Substitutions in a nanobody against Contactin-associated protein 1

Our target is the F5/8 type C domain of human Contactin-associated protein 1: CDEELVGPLYARSLGASSYYSLLTAPRFARLHGISGWSPRIGDPNPWLQIDLMKKHRIRAVATQGSFNSWDWVTRYMLLYGDRVDSWTPFYQRGHNSTFFGNVNESAVVRHDLHFHFTARYIRIVPLAWNPRGKIGLRLGLYGC

Our starting binder is a nanobody of 120 residues: QLQLVESGGGLVQPGGSLRLSCAASGFNFQWFWMAWVRQPHGKGLEYIATINFNGSDKYYSDSVKGRFTISRDNAKNTLYLQMNSLKPEDTAMYYCARLLDPDTKEILYKGQGTQVTVSS

The predicted pose of the binder on its target:
Amino acid sequence: CDEELVGPLYARSLGASSYYSLLTAPRFARLHGISGWSPRIGDPNPWLQIDLMKKHRIRAVATQGSFNSWDWVTRYMLLYGDRVDSWTPFYQRGHNSTFFGNVNESAVVRHDLHFHFTARYIRIVPLAWNPRGKIGLRLGLYGC
Amino acid sequence: QLQLVESGGGLVQPGGSLRLSCAASGFNFQWFWMAWVRQPHGKGLEYIATINFNGSDKYYSDSVKGRFTISRDNAKNTLYLQMNSLKPEDTAMYYCARLLDPDTKEILYKGQGTQVTVSS
């Protein structure tokens, strides 16, 4: 149970609160892809959303910054749910519930979760990013 | 605009009670752990109570346990602190805070504060 779930998705399954440009739309937020997702500048509540089309057990999350850029997320949290209007923030008592992300645009940083969850929808909420750039994100979710 | 606005502070006698409120706006309040922290004049911050996103987990410092109750109303985007049996050592500026992580207690945002003064 360690299948990368985001790469195979159709573009319509990746959404976001906003995007900076057509070349940084949510559909570019796949690991190892070109570009990445960036929200518009000044988005007060940025999020990237993944619709897995059915419930999956999620065991790990991974991130990259945006390809060939100064744009990467350094801290983030997860939300999950089975409906787009109902979200549970990820929490694991005794373990970090927010995640250190990337320190450059290219490396993949993976976190294995101590408490797996089952959900159809996942949101990634950037909390901090490279101060010399902007939010830039490519995402992997692992499970079954 | 992201804002945390505290209210409800004031002057009370020892043994008295106050209820602090924190109005949150500009972010999804229900997604975040929240805290009350206080700072006595000329001293460092003390974390006094924390509450998770739906109110199911609450933590208190030993100095306030049993006397203070943290709560939240996600429908009104409001955080509360009920303070009973107040003591002079509770005198401080009280701040509402949005936490980055409950275990590290890093603060993402903090309000302007409301003064609580407990004296005869």

The site is a stretch of target strands carrying Arg75, Met77, Leu79, Val125 and Leu127, bordered by loops that include Asn45, Trp47 and much of the run from Trp87 to Thr98. Numbering is sequential along each chain and follows no antibody scheme. Every structure and outcome here is computed, and none is measured at the bench.

We begin with N28T/L100I/L108Q. The starting design has no reliable placement on the target, so we cannot say what the old residues touch. This variant greatly improves predicted binding and becomes our baseline, the design we build on. Binder Thr28 hydrogen bonds to target Asn45, and Gln108 to the backbone of target Leu127. Ile100 rests against target Arg75 and Leu127 while its backbone bonds to Thr98. Because the substitutions arrive together, none can take the credit alone.

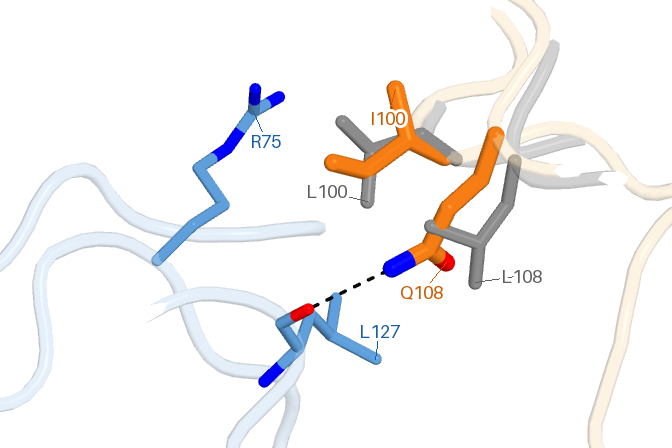
L100I and L108Q near target Arg75 and Leu127, with old side chains in gray, new ones in orange and target residues in blue. Only one of the repeated predictions is pictured each time, with dashes for its possible hydrogen bonds; the text goes by what most predictions agree on, which may be fewer bonds.

Next comes D101N. Binder Asp101 forms a salt bridge with target Arg75 and hydrogen bonds with Ser97 and Thr98. In the prediction, the D101N form performs on a par with the baseline, so we keep Asp101. The neutral amide merely leans on Arg75, and binder Glu106 loses its salt bridge there too. New packing elsewhere, such as binder Trp31 against target Trp87, may compensate.

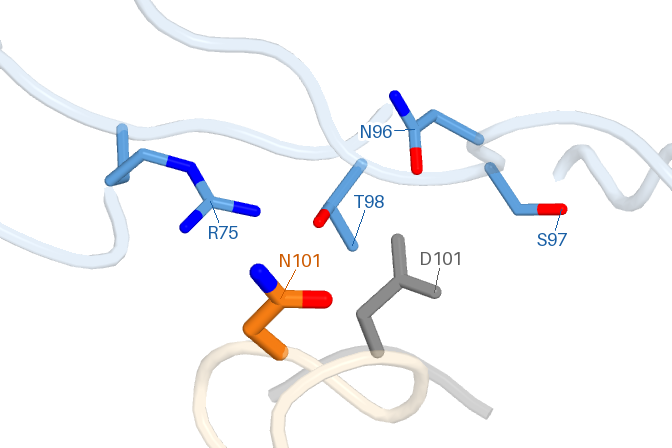
D101N beside target Arg75, Asn96, Ser97 and Thr98.

Now take F32V, where the binder's phenylalanine lies against target Met77 and Leu127. Per the model, this probably lowers affinity a great deal, and Phe32 stays. The binder no longer finds a convincing position. Valine is likely too short to cover the hydrophobic patch that the ring spans.

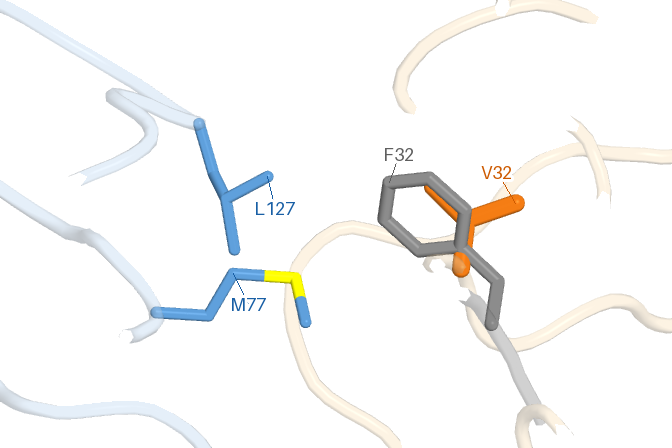
F32V with target Met77 and Leu127.

G26K changes a binder glycine that just grazes target Pro44. The calculation places it below the baseline, and we leave it behind. Lysine also only grazes Pro44, but the binder shifts, gaining some packing while Ile100 and Asp101 lose hydrogen bonds to target Thr98. Perhaps glycine permits a loop shape that lysine disfavors.

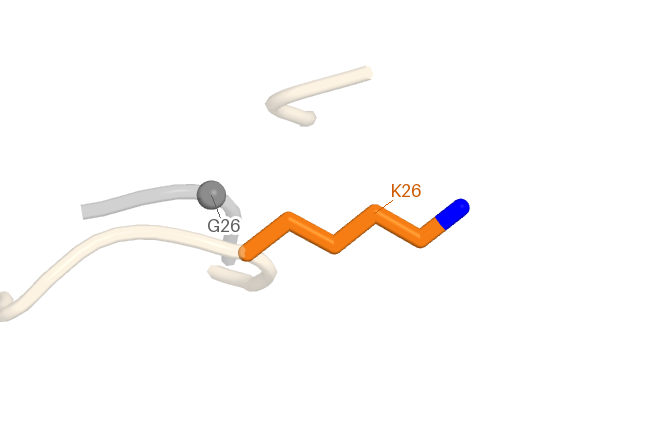
G26K on the binder, with no target residue close enough to draw.

The next step, Q108D, replaces the glutamine that bonds to the backbone of target Leu127. Modelled binding rises slightly, and this becomes the baseline. Asp108 itself makes no lasting contact. Elsewhere, binder Thr28 gains a backbone hydrogen bond to target Asn45 and binder Asp103 bonds to target Tyr91, while the salt bridge from Asp101 and some packing disappear. These trades do not clearly explain the small gain.

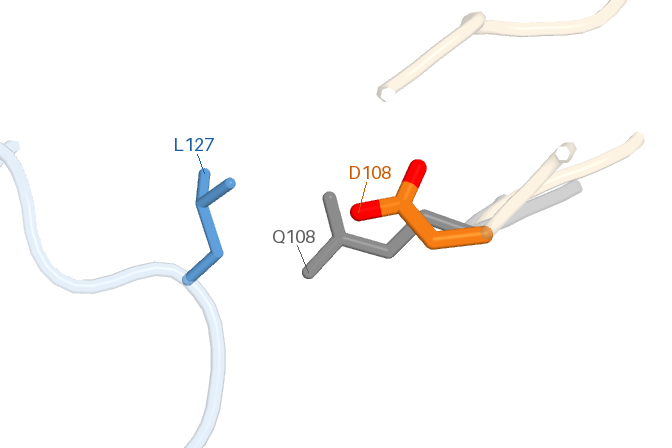
Q108D near target Leu127.

We turn to W31L. Binder Trp31 nestles against target Trp47, Leu79 and Val125. In this model, the substitution appears to leave the binder far worse at binding, so it is dropped. No dependable complex emerges. Leucine is hydrophobic too, which suggests that this spot also needs the breadth or flatness of a ring.

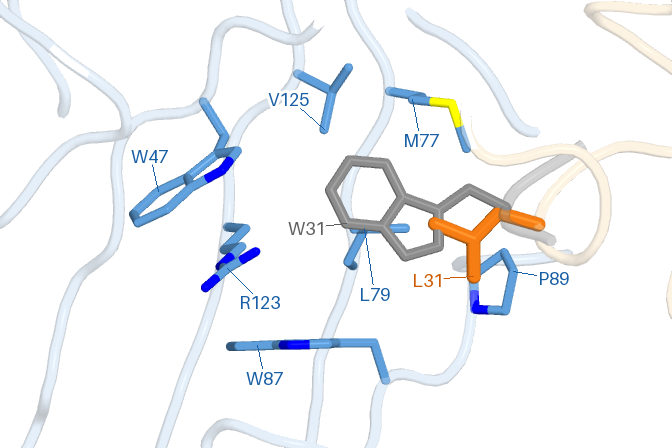
W31L among target residues including Trp47, Leu79 and Val125.

W31F puts phenylalanine in place of that same tryptophan, again starting from its contacts with target Trp47, Leu79 and Val125. The predicted effect is to reduce binding, and the baseline stands. Phe31 still meets target Leu79, but its other partners are now Trp87 and Pro89. A smaller ring seems enough to keep the binder seated, though it probably fills the site less well.

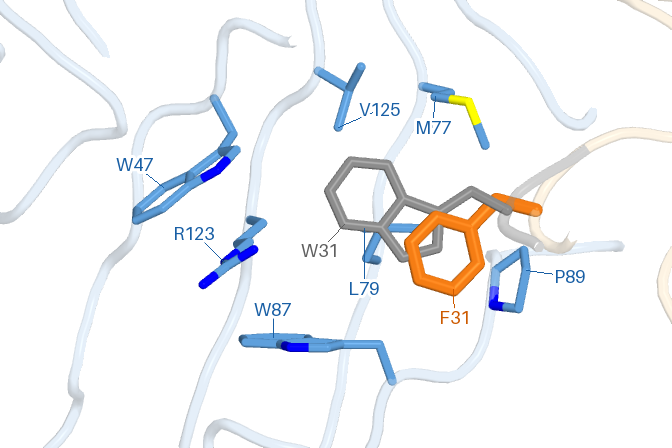
W31F with target Trp47, Leu79, Trp87, Pro89 and Val125.

I100L restores the original leucine where binder Ile100 touches target Leu127 and bonds through its backbone to Thr98. This form performs about as well as the baseline in the model, and Ile100 stays. Leu100 only brushes target Arg75, Thr98 and Leu127, and binder Trp31 loses touch with target Trp47. Either isomer apparently serves here, which hints that the opening gain owes more to the other substitutions.

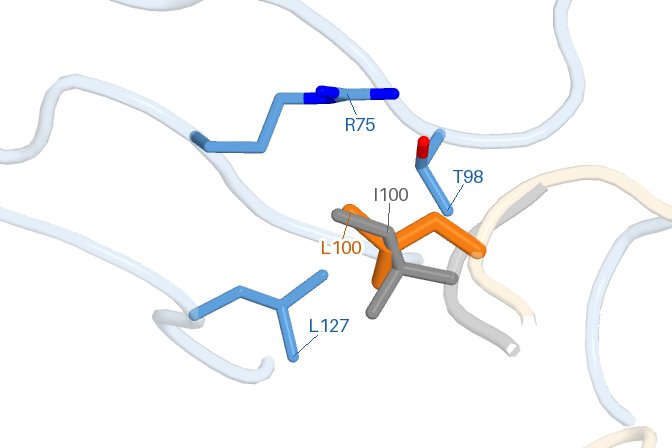
I100L beside target Arg75, Thr98 and Leu127.

We revisit D101N, now on a baseline where Asp101 makes only glancing contact with target Arg75 and Asn96 through Thr98. Per the model, it probably does not alter affinity, and it is not carried forward. Asn101 hydrogen bonds to target Asn96, and binder Tyr59 to target Arg93. In both backgrounds, then, the charge at 101 looks dispensable.

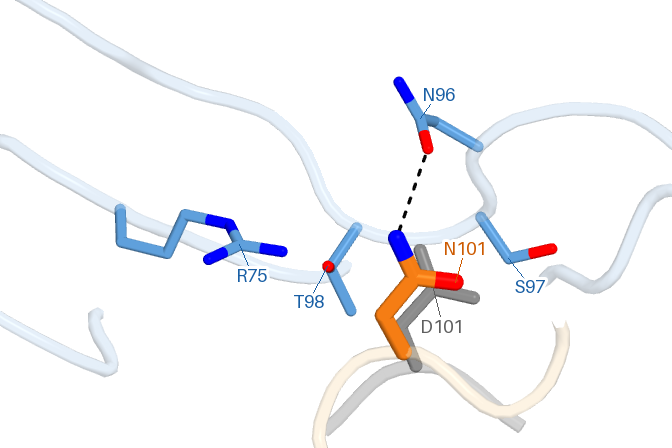
D101N in the Asp108 background, with target Arg75, Asn96, Ser97 and Thr98.

Consider R98V. The binder's Arg98 makes only light contact with target Leu127. The prediction puts this variant far below the baseline, so Arg98 remains. The binder can no longer be placed with confidence, and so faint a contact does not explain that. Arg98 sits at the base of the binder's third binding loop, and it may hold that loop in shape.

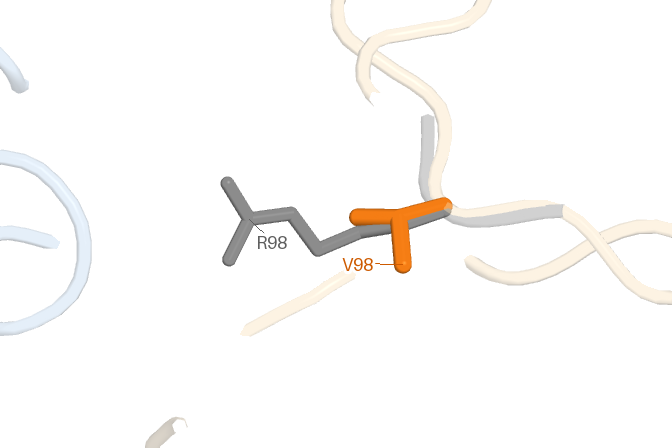
R98V, with the old binder laid onto the new pose and no target residue near enough to draw.

Now we have a combination, W31Y/N52D/N54D. Binder Trp31 contacts target Trp47, Leu79 and Val125, while neither asparagine steadily touches the target. Computed binding drops, and none of these is kept. Tyr31 lies against target Leu79, Trp87 and Pro89, with a backbone hydrogen bond to Tyr91, and neither aspartate finds a steady partner. Position 31 is the natural suspect, but this step cannot isolate it.

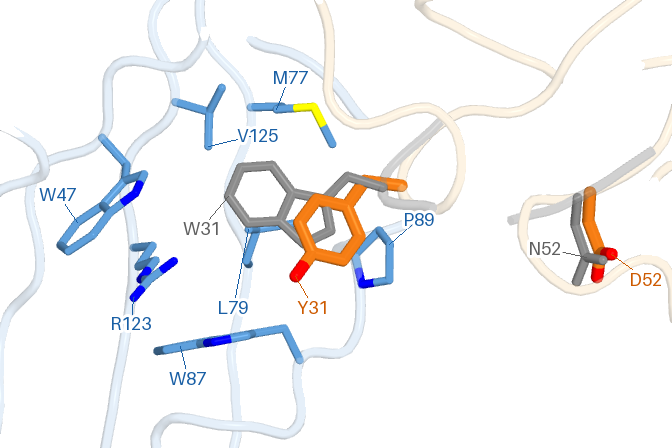
W31Y and N52D, with target residues including Leu79, Trp87 and Pro89.

W31Y alone exchanges the same tryptophan and leaves both asparagines in place. In this model, it appears to leave the binder worse at binding, and Trp31 is retained. Like phenylalanine, tyrosine trades target Trp47 and Val125 for Trp87 and Pro89. That altered fit could account for the previous loss without any contribution from the aspartates.

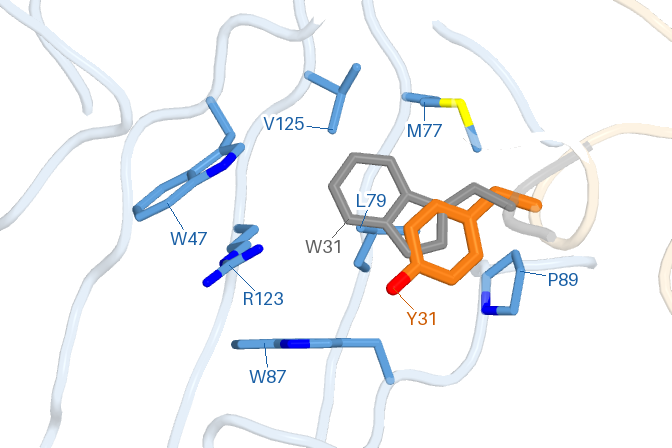
W31Y with target Trp47, Leu79, Trp87, Pro89 and Val125.

W31D brings aspartate to where the tryptophan meets target Trp47, Leu79 and Val125. This variant sharply reduces predicted binding, and the baseline is unchanged. As with leucine, there is no trustworthy placement. Aspartate has no ring, and burying its charge among hydrophobic side chains would probably be costly.

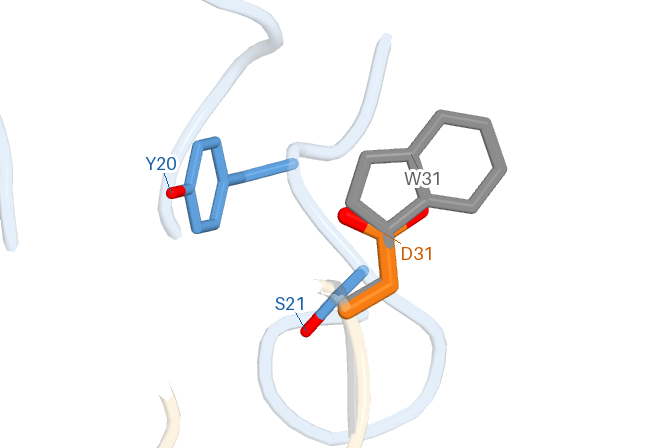
W31D, with the old binder laid onto the new pose and target Tyr20 and Ser21 drawn.

With D103L we return to the binder's third binding loop. Asp103 hydrogen bonds to target Tyr91 and the backbone of Gly94 and His95, and it leans on Arg93. The D103L form is predicted to perform far better than the baseline, and it takes over. Leu103 lies along target Gly94, His95 and Asn96. Nearby, binder Ile100 regains target Arg75, and binder Asp101 engages target Asn96 and the Thr98 backbone, although Trp31 loses target Trp47. Leucine may cover this loop without the cost of stripping water from a charge, letting its neighbors settle closer.

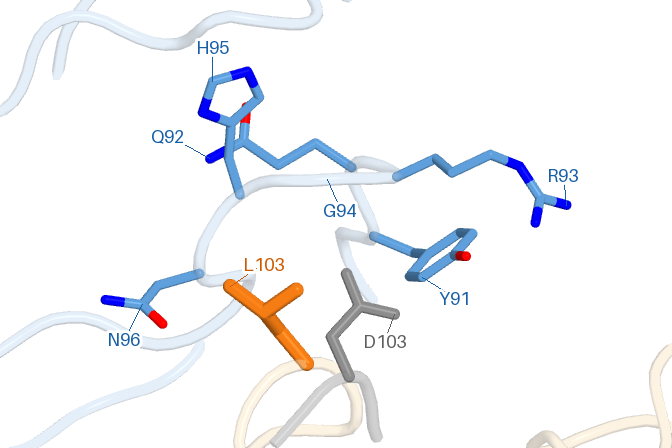
D103L against the target loop from Tyr91 to Asn96.

That makes N28T/L100I/D103L/L108D the best design overall, with a confidently modelled interface and predicted binding far better than at the start: QLQLVESGGGLVQPGGSLRLSCAASGFTFQWFWMAWVRQPHGKGLEYIATINFNGSDKYYSDSVKGRFTISRDNAKNTLYLQMNSLKPEDTAMYYCARLIDPLTKEIDYKGQGTQVTVSS

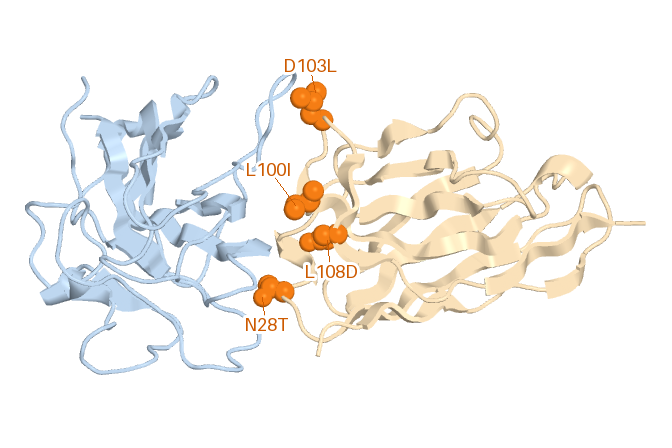
The whole final complex, with the target in pale blue, the binder in pale orange and side chains that differ from the start as orange spheres.

So what does this target want from a binder? The predictions favor aromatic side chains over its hydrophobic strands: tryptophan at binder position 31 against target Leu79 and Val125, and phenylalanine at 32 against Met77 and Leu127. Along the target loop from Gly94 to Asn96, they favor leucine over aspartate at binder position 103, despite the hydrogen bonds given up.

There is more freedom at binder position 100, which takes isoleucine or leucine, and at 101, which takes aspartate or asparagine, at least before Leu103 is introduced. Binder Thr28 supplies a hydrogen bond to target Asn45, though it is never tested alone, and aspartate has a slight edge over glutamine at 108. The predictions argue against shrinking either aromatic anchor, putting an acid at 31, or replacing binder Gly26 with lysine or Arg98 with valine, even though those two residues hardly meet the target.